The target is a response regulator from an Actinomycetes bacterium, or possibly one domain of it. The binder is an antibody Fv.

Target sequence: MLYNSDEQKIVALVRDLLDASQLQVVFPKIEIINNAPDSALADFVIVNLEEFSDLIGEVRRLVPHAFILGYGPHGETEEAKKAAQAGADRVLPRSRFFRDPLSALARTT

Starting Fv: VH: QVQLQQSGPDVVRPGVSVKISCKGSGYTNDDYFIHWVKQSHAKSLEWIGVIFVGNGRTKYNQKFKGKAAITVDKSSSTAYLELARLTSEDSAIYYCASLQYPEGNAYWGQGTSVTVSS VL: DIVLTQSPATLSVTPGDSVSLSCRASQTVRNFLHWYQQKSHESPRLLIKYASTLASGIPSRFSGSGSGTDFTLSINSVETEDFGMYFCQQEFNFPYTFGAGTKLELK

The two are predicted to dock like this:
């Protein structure tokens, strides 16, 4: 299932201003948040792992069915493994994620 | 101690709308959910939808899309359920229920009876 | 929609009996399964959250177990105030759904 801005809510746990600006260009309706409660009832949650990886478990409890994507500086790292174990559906290196953020949120069957 | 007080019973004619209120007290922050649940004569419970007060986001049971609208007024700690274009199928008791984050404690309003009569 | 099937539909007991109520989900809900009590002319009351966690203020004679698709509510030594309806409810996926309930009644 692809992201549909008319019917689906996307939020991002991101503090870095450049990352936030890039996300807002790709996803004009994205809400940049800084705490887990603000993710409640979102359909997609993007997490900057360097800034907010410790919140993934709490986010998963708030949004059991949402697609949670983590991005960080490394693809196959201990941080990426912890993020997946805490509830992330996908973990990508930052460079791969920002190359095509829309395709990174595509759910495959 | 969280308490939910719902508006009184409504008896209405088919085709009109009603708006049920659910006023909360005892909250320390806006990090809570308000759910709406329909209980019909057959004792069945149907989830209508939910709002998270802190961000105003909603989710609806598809069965109630176009029928129900859930809103909240944060300044008064009051959630609302609006039911549109009522028919006899809408006659039921409607409950609001608060789920407090992160503890997951639940508090229920006393229920609001809606009767649609010809 | 996730269907929750409760059994038995009615359970007739004498105070002091110990009972178990079943809830089966049509697909996994992990531990996102809650139990409610509803007495005549009252609103529902949360008994058990997340399959096994006793809600605040609920007597310890109530307990919950299970995960995935099969869940049990147990009442050790039923008291007269325990008679009423018992519902399971899942919050794993939308729409959230309830079972049809088990009526606990005096024999």
């Amino acid at each position: 299932m692809l992201y549909n801005s008319d019917e689906q809510k996307i939020v991002a746990l991101v503090r870095d201003l450049l990352d936030a600006s890039q996300l807002q260009v790709v996803f004009p309706k994205i809400e940049i948040i800084n705490n887990a409660p603000d993710s409640a009832l979102a359909d997609f949650v993007i997490v900057n792992l360097e800034e907010f990886s410790d919140l993934i478990g709490e986010v998963r409890r708030l949004v059991p069915h949402a697609f949670i994507l983590g991005y960080g500086p490394h693809g196959e790292t201990e941080e990426a493994k912890k993020a997946a174990q805490a509830g992330a559906d996908r973990v990508l290196p930052r460079s791969r994620f920002f190359r095509d953020p829309l395709s990174a949120l595509a759910r495959t069957t | 101690q969280v308490q939910l007080q719902q508006s009184g019973p409504d008896v209405v004619r088919p085709g009109v709308s009603v708006k049920i209120s659910c006023k909360g007290s005892g909250y320390t922050n806006d990090d809570y959910f308000i759910h709406w649940v329909k209980q019909s004569h057959a004792k069945s419970l149907e989830w209508i939808g939910v709002i998270f007060v802190g961000n105003g986001r909603t989710k609806y049971n598809q069965k109630f899309k176009g029928k129900a609208a859930i809103t909240v007024d944060k300044s008064s700690s009051t959630a609302y359920l609006e039911l549109a274009r009522l028919t006899s199928e809408d006659s039921a008791i409607y409950y609001c229920a608060s789920l407090q984050y992160p503890e997951g404690n639940a508090y229920w309003g006393q229920g609001t009876s809606v009767t649609v009569s010809s | 929609d996730i269907v929750l099937t409760q059994s038995p539909a009615t359970l007739s007991v004498t105070p002091g009996d110990s009972v178990s109520l079943s809830c089966r989900a049509s697909q996994t809900v992990r531990n996102f399964l809650h139990w409610y009590q509803q007495k005549s002319h009252e609103s529902p009351r949360l008994l058990i959250k997340y399959a096994s966690t006793l809600a605040s203020g609920i007597p310890s004679r109530f307990s919950g177990s299970g995960s995935g698709t099969d869940f049990t509510l147990s009442i050790n030594s039923v008291e007269t105030e325990d008679f009423g309806m018992y519902f399971c409810q899942q919050e794993f996926n939308f729409p959230y759904t309830f079972g049809a309930g088990t009526k606990l009644e005096l024999k």

The site spans two helical stretches, Ala36 to Ser39 and Glu58 to Leu62, the loops after them, and strand residues including Lys9 and Glu31. Each chain is numbered sequentially. Antibody residues are marked VH or VL, and unmarked residues are the target's. Every structure and effect here comes from computational prediction, not measurement.

## Design 1

VH F33W/R57Q and VL F94L are applied to the starting Fv, the current lead. VH Phe33 packs against Ala40, Leu41 and Leu62, and VL Phe94 against His65. VH Arg57 lies against Lys9 and Leu41, forms a salt bridge with Glu31, and hydrogen-bonds to the backbone of Asp38 and Ala40.

The binder is predicted to be far looser than the current lead. No reliable pose emerges. Glutamine cannot form that salt bridge, but any of the mutations could be responsible.

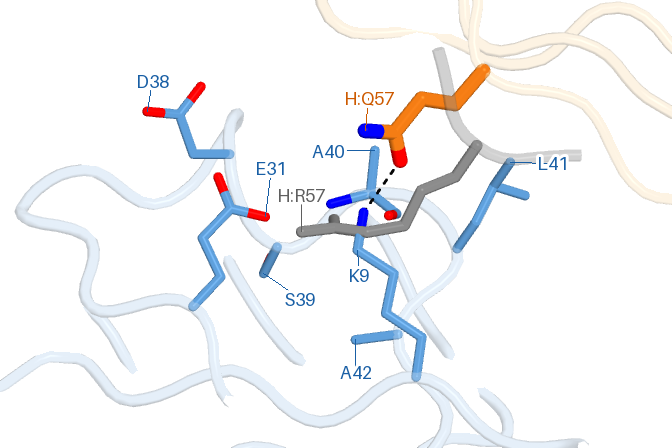
VH R57Q near Lys9, Glu31 and Asp38 to Ala42, with the old side chain gray, the new one orange and target residues blue. These views use one predicted model apiece and draw its polar contacts as dashes; the text follows the consensus of the predictions, so the two can differ.

## Design 2

VL E91Y replaces a glutamate that only grazes Pro64. Predicted association is on par with the current lead, which stays. Tyrosine also just brushes Pro64, so the ring seems to add little.

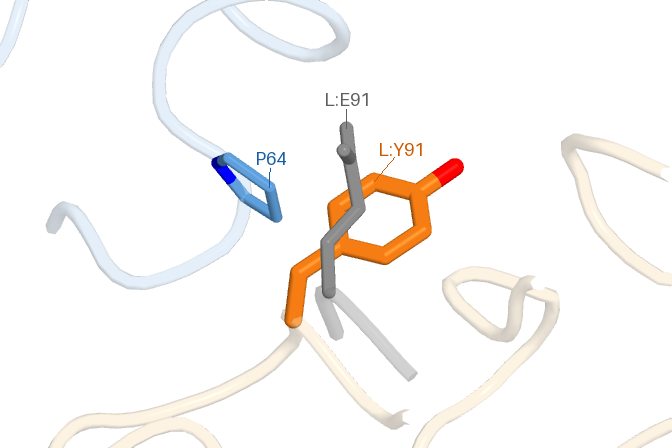
VL E91Y beside Pro64.

## Design 3

VH F33L/I51M/Y101F changes the ring against Ala40, Leu41 and Leu62, an isoleucine skimming Leu41, and a tyrosine that packs on Pro37, Glu58 and Leu62 while hydrogen-bonding to Glu58.

This Fv is predicted to bind much worse, and its placement is uncertain. A smaller side chain at VH 33 and the missing hydroxyl at VH 101 are both plausible costs.

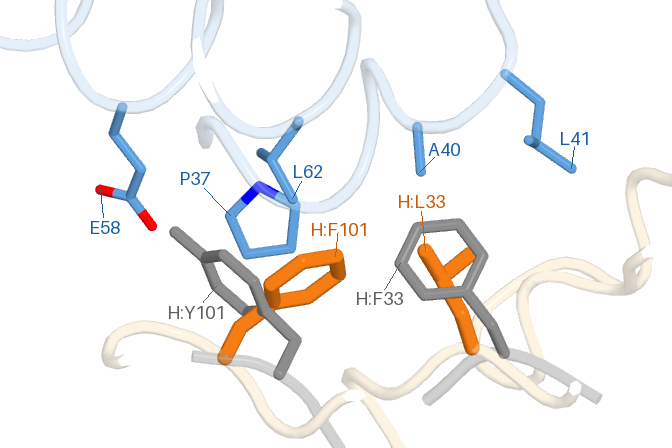
VH F33L/Y101F with Pro37, Ala40, Leu41, Glu58 and Leu62.

## Design 4

VH Y101L changes only the tyrosine spanning Pro37, Glu58 and Leu62. Here the mutation lowers predicted binding. Leucine holds no stable contact, suggesting that hydrophobicity alone cannot replace the ring's reach and the hydrogen bond.

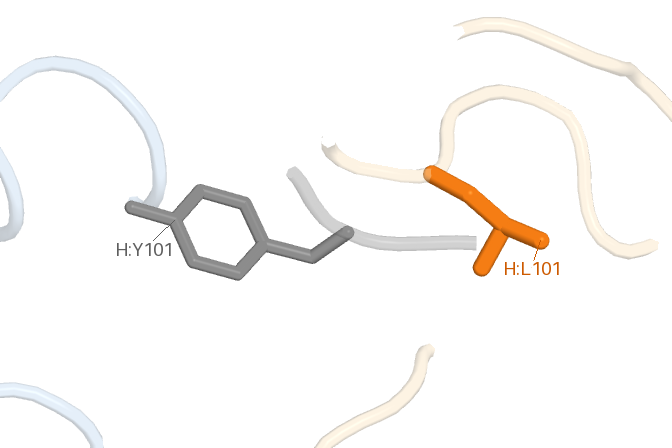
VH Y101L, with the two designs superposed.

## Design 5

VL F92Q replaces a ring in marginal contact with Pro64 and His65. The computed effect is favorable, and this becomes the current lead.

VL Gln92 hydrogen-bonds to the backbone of Pro64, and its own backbone bonds to that of His65. VL Arg30 also gains a hydrogen bond to the Pro64 backbone, VL Phe32 packs against Arg60, and VL Glu91 settles onto Pro64. Removing the bulky ring may let VL sit closer to this loop.

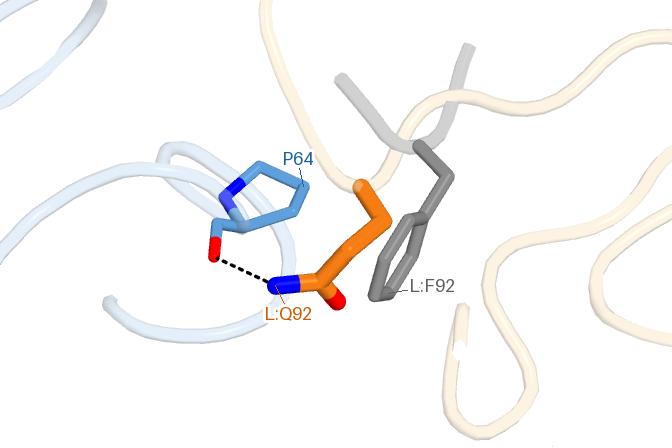
VL F92Q beside Pro64.

## Design 6

VH G54K adds a side chain where glycine makes no lasting contact. Modelled binding is level with the current lead, which is kept. The lysine forms a salt bridge with Asp38, and VL Arg30 gains one with Asp89. Such pairs may barely repay the cost of shedding water.

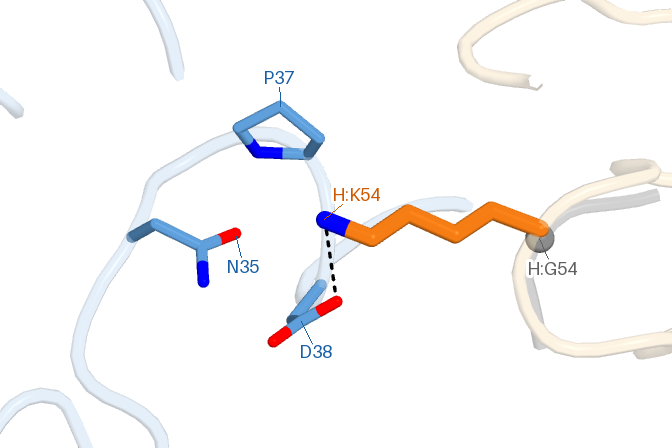
VH G54K near Asn35, Pro37 and Asp38.

## Design 7

VH D31E lengthens an acidic side chain resting on Pro37. Association is strongly disfavored in the prediction. Glutamate still rests on Pro37, so the contacts do not explain the drop.

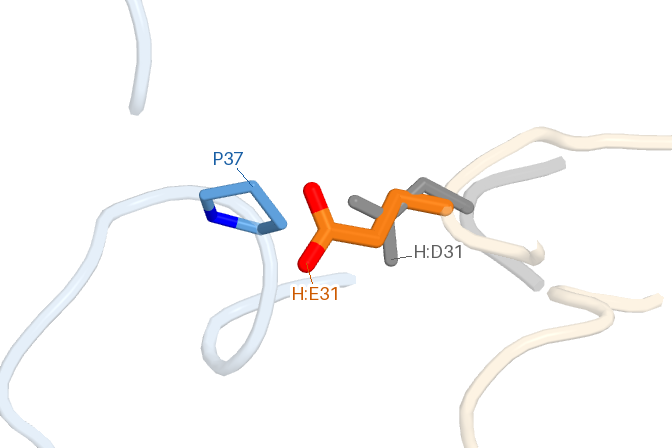
VH D31E beside Pro37.

## Design 8

VH F52Y/K59T is combined with VL E91V. VH Phe52 covers Pro37, Ala40 and Leu41, VH Lys59 lies along Leu41 and pairs with Asp43, and VL Glu91 touches Pro64.

The Fv is expected to bind far worse, and no dependable pose is found. A hydroxyl facing a nonpolar patch and a lost salt bridge could each contribute.

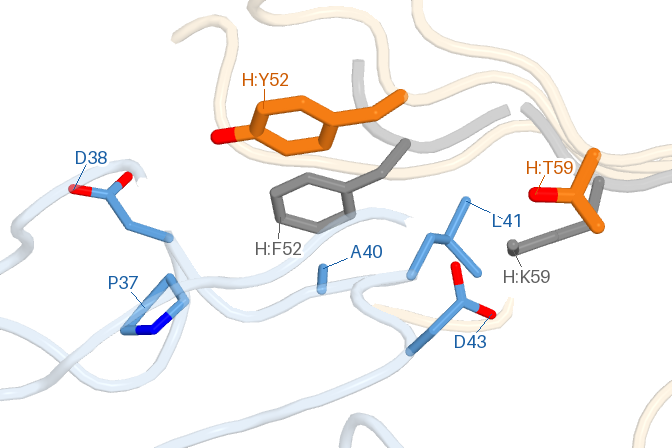
VH F52Y/K59T superposed near Pro37, Asp38, Ala40, Leu41 and Asp43.

## Design 9

VH K59E reverses the charge of the lysine that contacts Leu41 and Asp43. This sharply lowers modelled binding and leaves the pose unresolved. Glutamate probably turns attraction to Asp43 into repulsion.

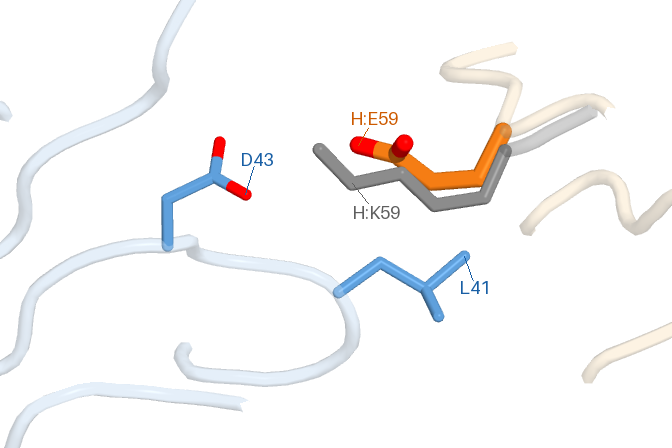
VH K59E superposed near Leu41 and Asp43.

## Design 10

VL F32Y adds a hydroxyl to the ring lying against Arg60, Arg61 and Pro64. The predicted effect is unfavorable. Tyrosine keeps Arg60 and Pro64 but loses Arg61. Its hydroxyl finds no hydrogen-bond partner on the target and may disturb the fit.

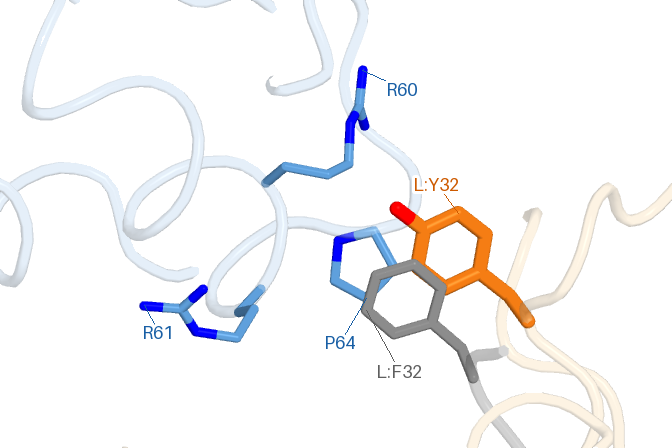
VL F32Y with Arg60, Arg61 and Pro64.

## Design 11

VH F33R/R57W joins VL F32Y, altering the ring on Ala40, Leu41 and Leu62, the arginine paired with Glu31, and the ring by Arg60 and Pro64.

The binder is computed to be much looser than the current lead, with no trustworthy pose. VL F32Y alone already does worse in the model. Placing a charge on the hydrophobic patch and removing the salt bridge may deepen the loss.

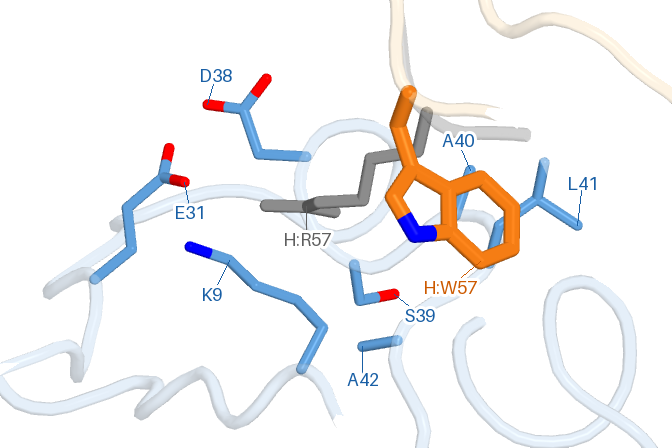
VH R57W superposed near Lys9, Glu31 and Asp38 to Ala42.

## Design 12

VH I51V/R57F/Y101R changes a faint Leu41 contact and the residues that bond to Glu31 and Glu58. Computed association is heavily disfavored.

The Fv adopts a different pose, with VH Phe57 against Ala20, Ser21 and Gln24. Neither VH Val51 nor VH Arg101 keeps a steady contact.

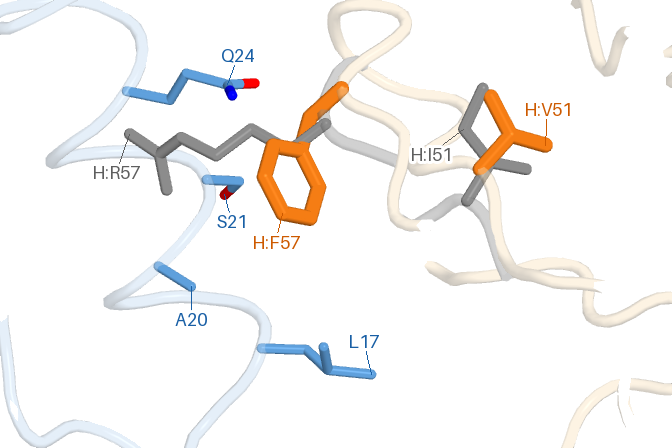
VH I51V/R57F, superposed, with Leu17, Ala20, Ser21 and Gln24.

## Design 13

VH R57F alone replaces the arginine bonded to Glu31 and the backbone of Asp38 and Ala40. The Fv is predicted to bind worse.

The pose again changes, bringing the ring onto Ala20, Ser21 and Gln24. This mutation is thus enough to move the Fv, suggesting that the arginine's polar bonds fix its position. The other mutations in design 12 presumably add to the cost.

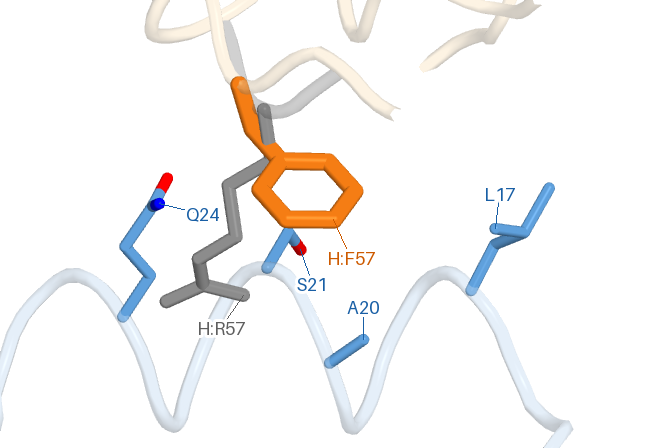
VH R57F, superposed, with Leu17, Ala20, Ser21 and Gln24.

## Design 14

VH I51Y/F52L/Y101W alters the isoleucine at the edge of Leu41 and both rings on Pro37. Together they greatly lower predicted binding, and the pose is indeterminate. Reshaped packing around Pro37 may matter, though no mutation is isolated.

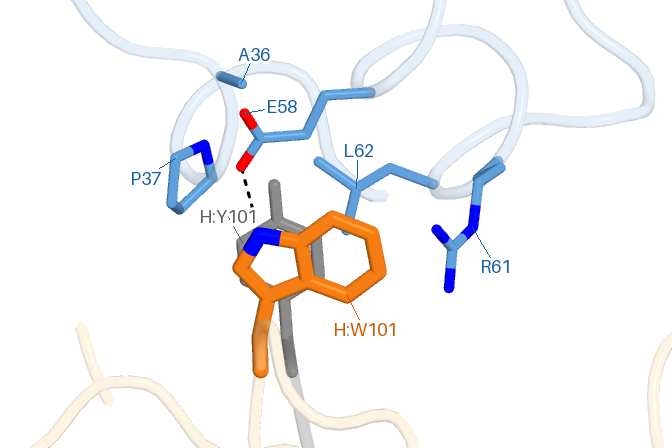
VH Y101W with Ala36, Pro37, Glu58, Arg61 and Leu62.

## Design 15

VH G56L accompanies VL Q92K/Y96Q. VH Gly56 has no persistent contact, VL Gln92 bonds to the backbone of Pro64 and His65, and VL Tyr96 grazes His65.

The predicted effect is favorable, and this becomes the current lead. VL Lys92 keeps the backbone bond to His65, but the hydrogen bonds from VL 92 and VL Arg30 to Pro64 are gone. VH Leu56 and VL Gln96 make no stable contact. The contacts do not account for the gain, and no single mutation can be credited.

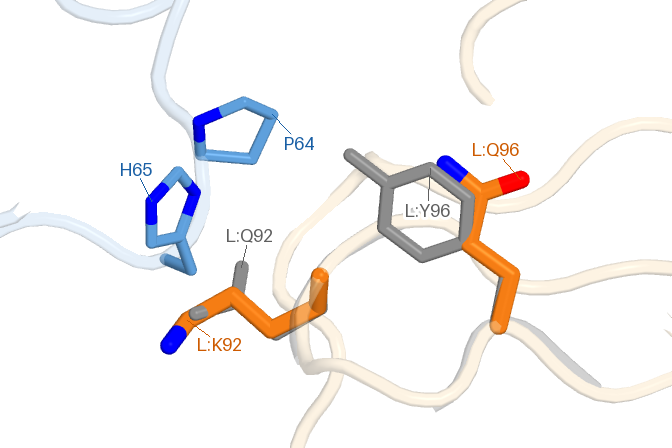
VL Q92K/Y96Q near Pro64 and His65.

## Design 16

VH F33D/N55Y/K59Y replaces the ring on Ala40, Leu41 and Leu62, an asparagine bonded to the Ala40 backbone, and the lysine paired with Asp43.

The binder is expected to be far looser than the current lead, and cannot be placed reliably. An acid on nonpolar surface and the loss of polar partners are all possible causes.

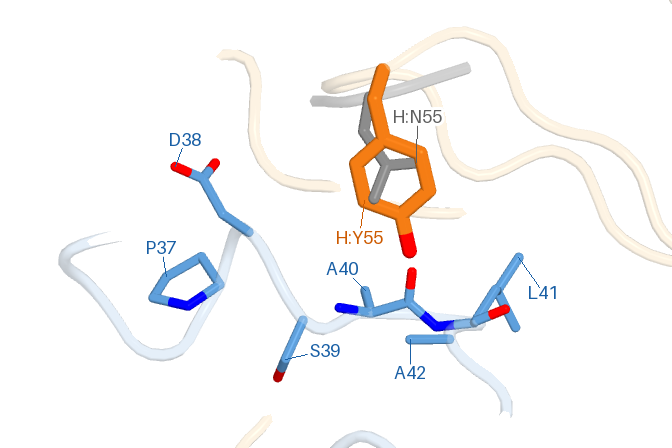
VH N55Y superposed near Pro37 to Ala42.

## What the target wants

Design 15 is the best overall, carrying VH G56L and VL F92K/Y96Q relative to the start. It is predicted to bind far better than the starting Fv, with a confidently modelled interface.

Final Fv: VH: QVQLQQSGPDVVRPGVSVKISCKGSGYTNDDYFIHWVKQSHAKSLEWIGVIFVGNLRTKYNQKFKGKAAITVDKSSSTAYLELARLTSEDSAIYYCASLQYPEGNAYWGQGTSVTVSS VL: DIVLTQSPATLSVTPGDSVSLSCRASQTVRNFLHWYQQKSHESPRLLIKYASTLASGIPSRFSGSGSGTDFTLSINSVETEDFGMYFCQQEKNFPQTFGAGTKLELK

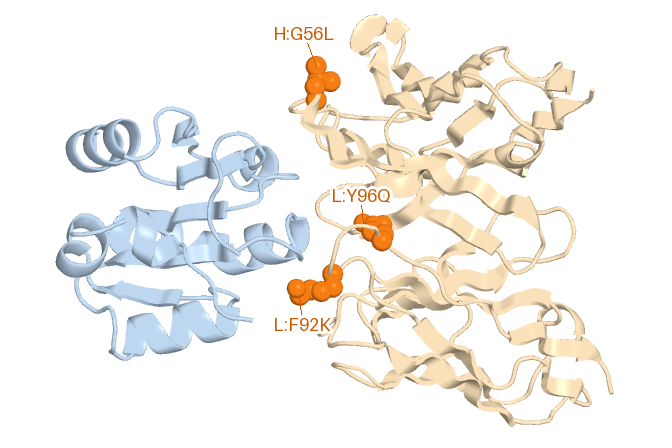
The final complex, with the target pale blue, the Fv pale orange and side chains that differ from the start as orange spheres.

The predictions favor hydrophobic cover over Pro37, Ala40, Leu41 and Leu62, supplied by VH Phe33, Val50, Phe52 and Tyr101. Both phenylalanines change only alongside other mutations, so their individual importance is inferred.

Around that patch, single mutations support arginine at VH 57 for Glu31 and the Asp38 and Ala40 backbone, lysine at VH 59 for Asp43, and tyrosine at VH 101 for Glu58. They also favor aspartate over glutamate at VH 31.

At Arg60, Pro64 and His65, the models prefer phenylalanine to tyrosine at VL 32, and a flexible polar residue at VL 92, whose backbone bonds to His65.

The changes to avoid are an acid facing Asp43, a ring at VH 57, leucine at VH 101, and probably charges on the hydrophobic patch. An extra salt bridge to Asp38 or a ring at VL 91 brings no predicted benefit.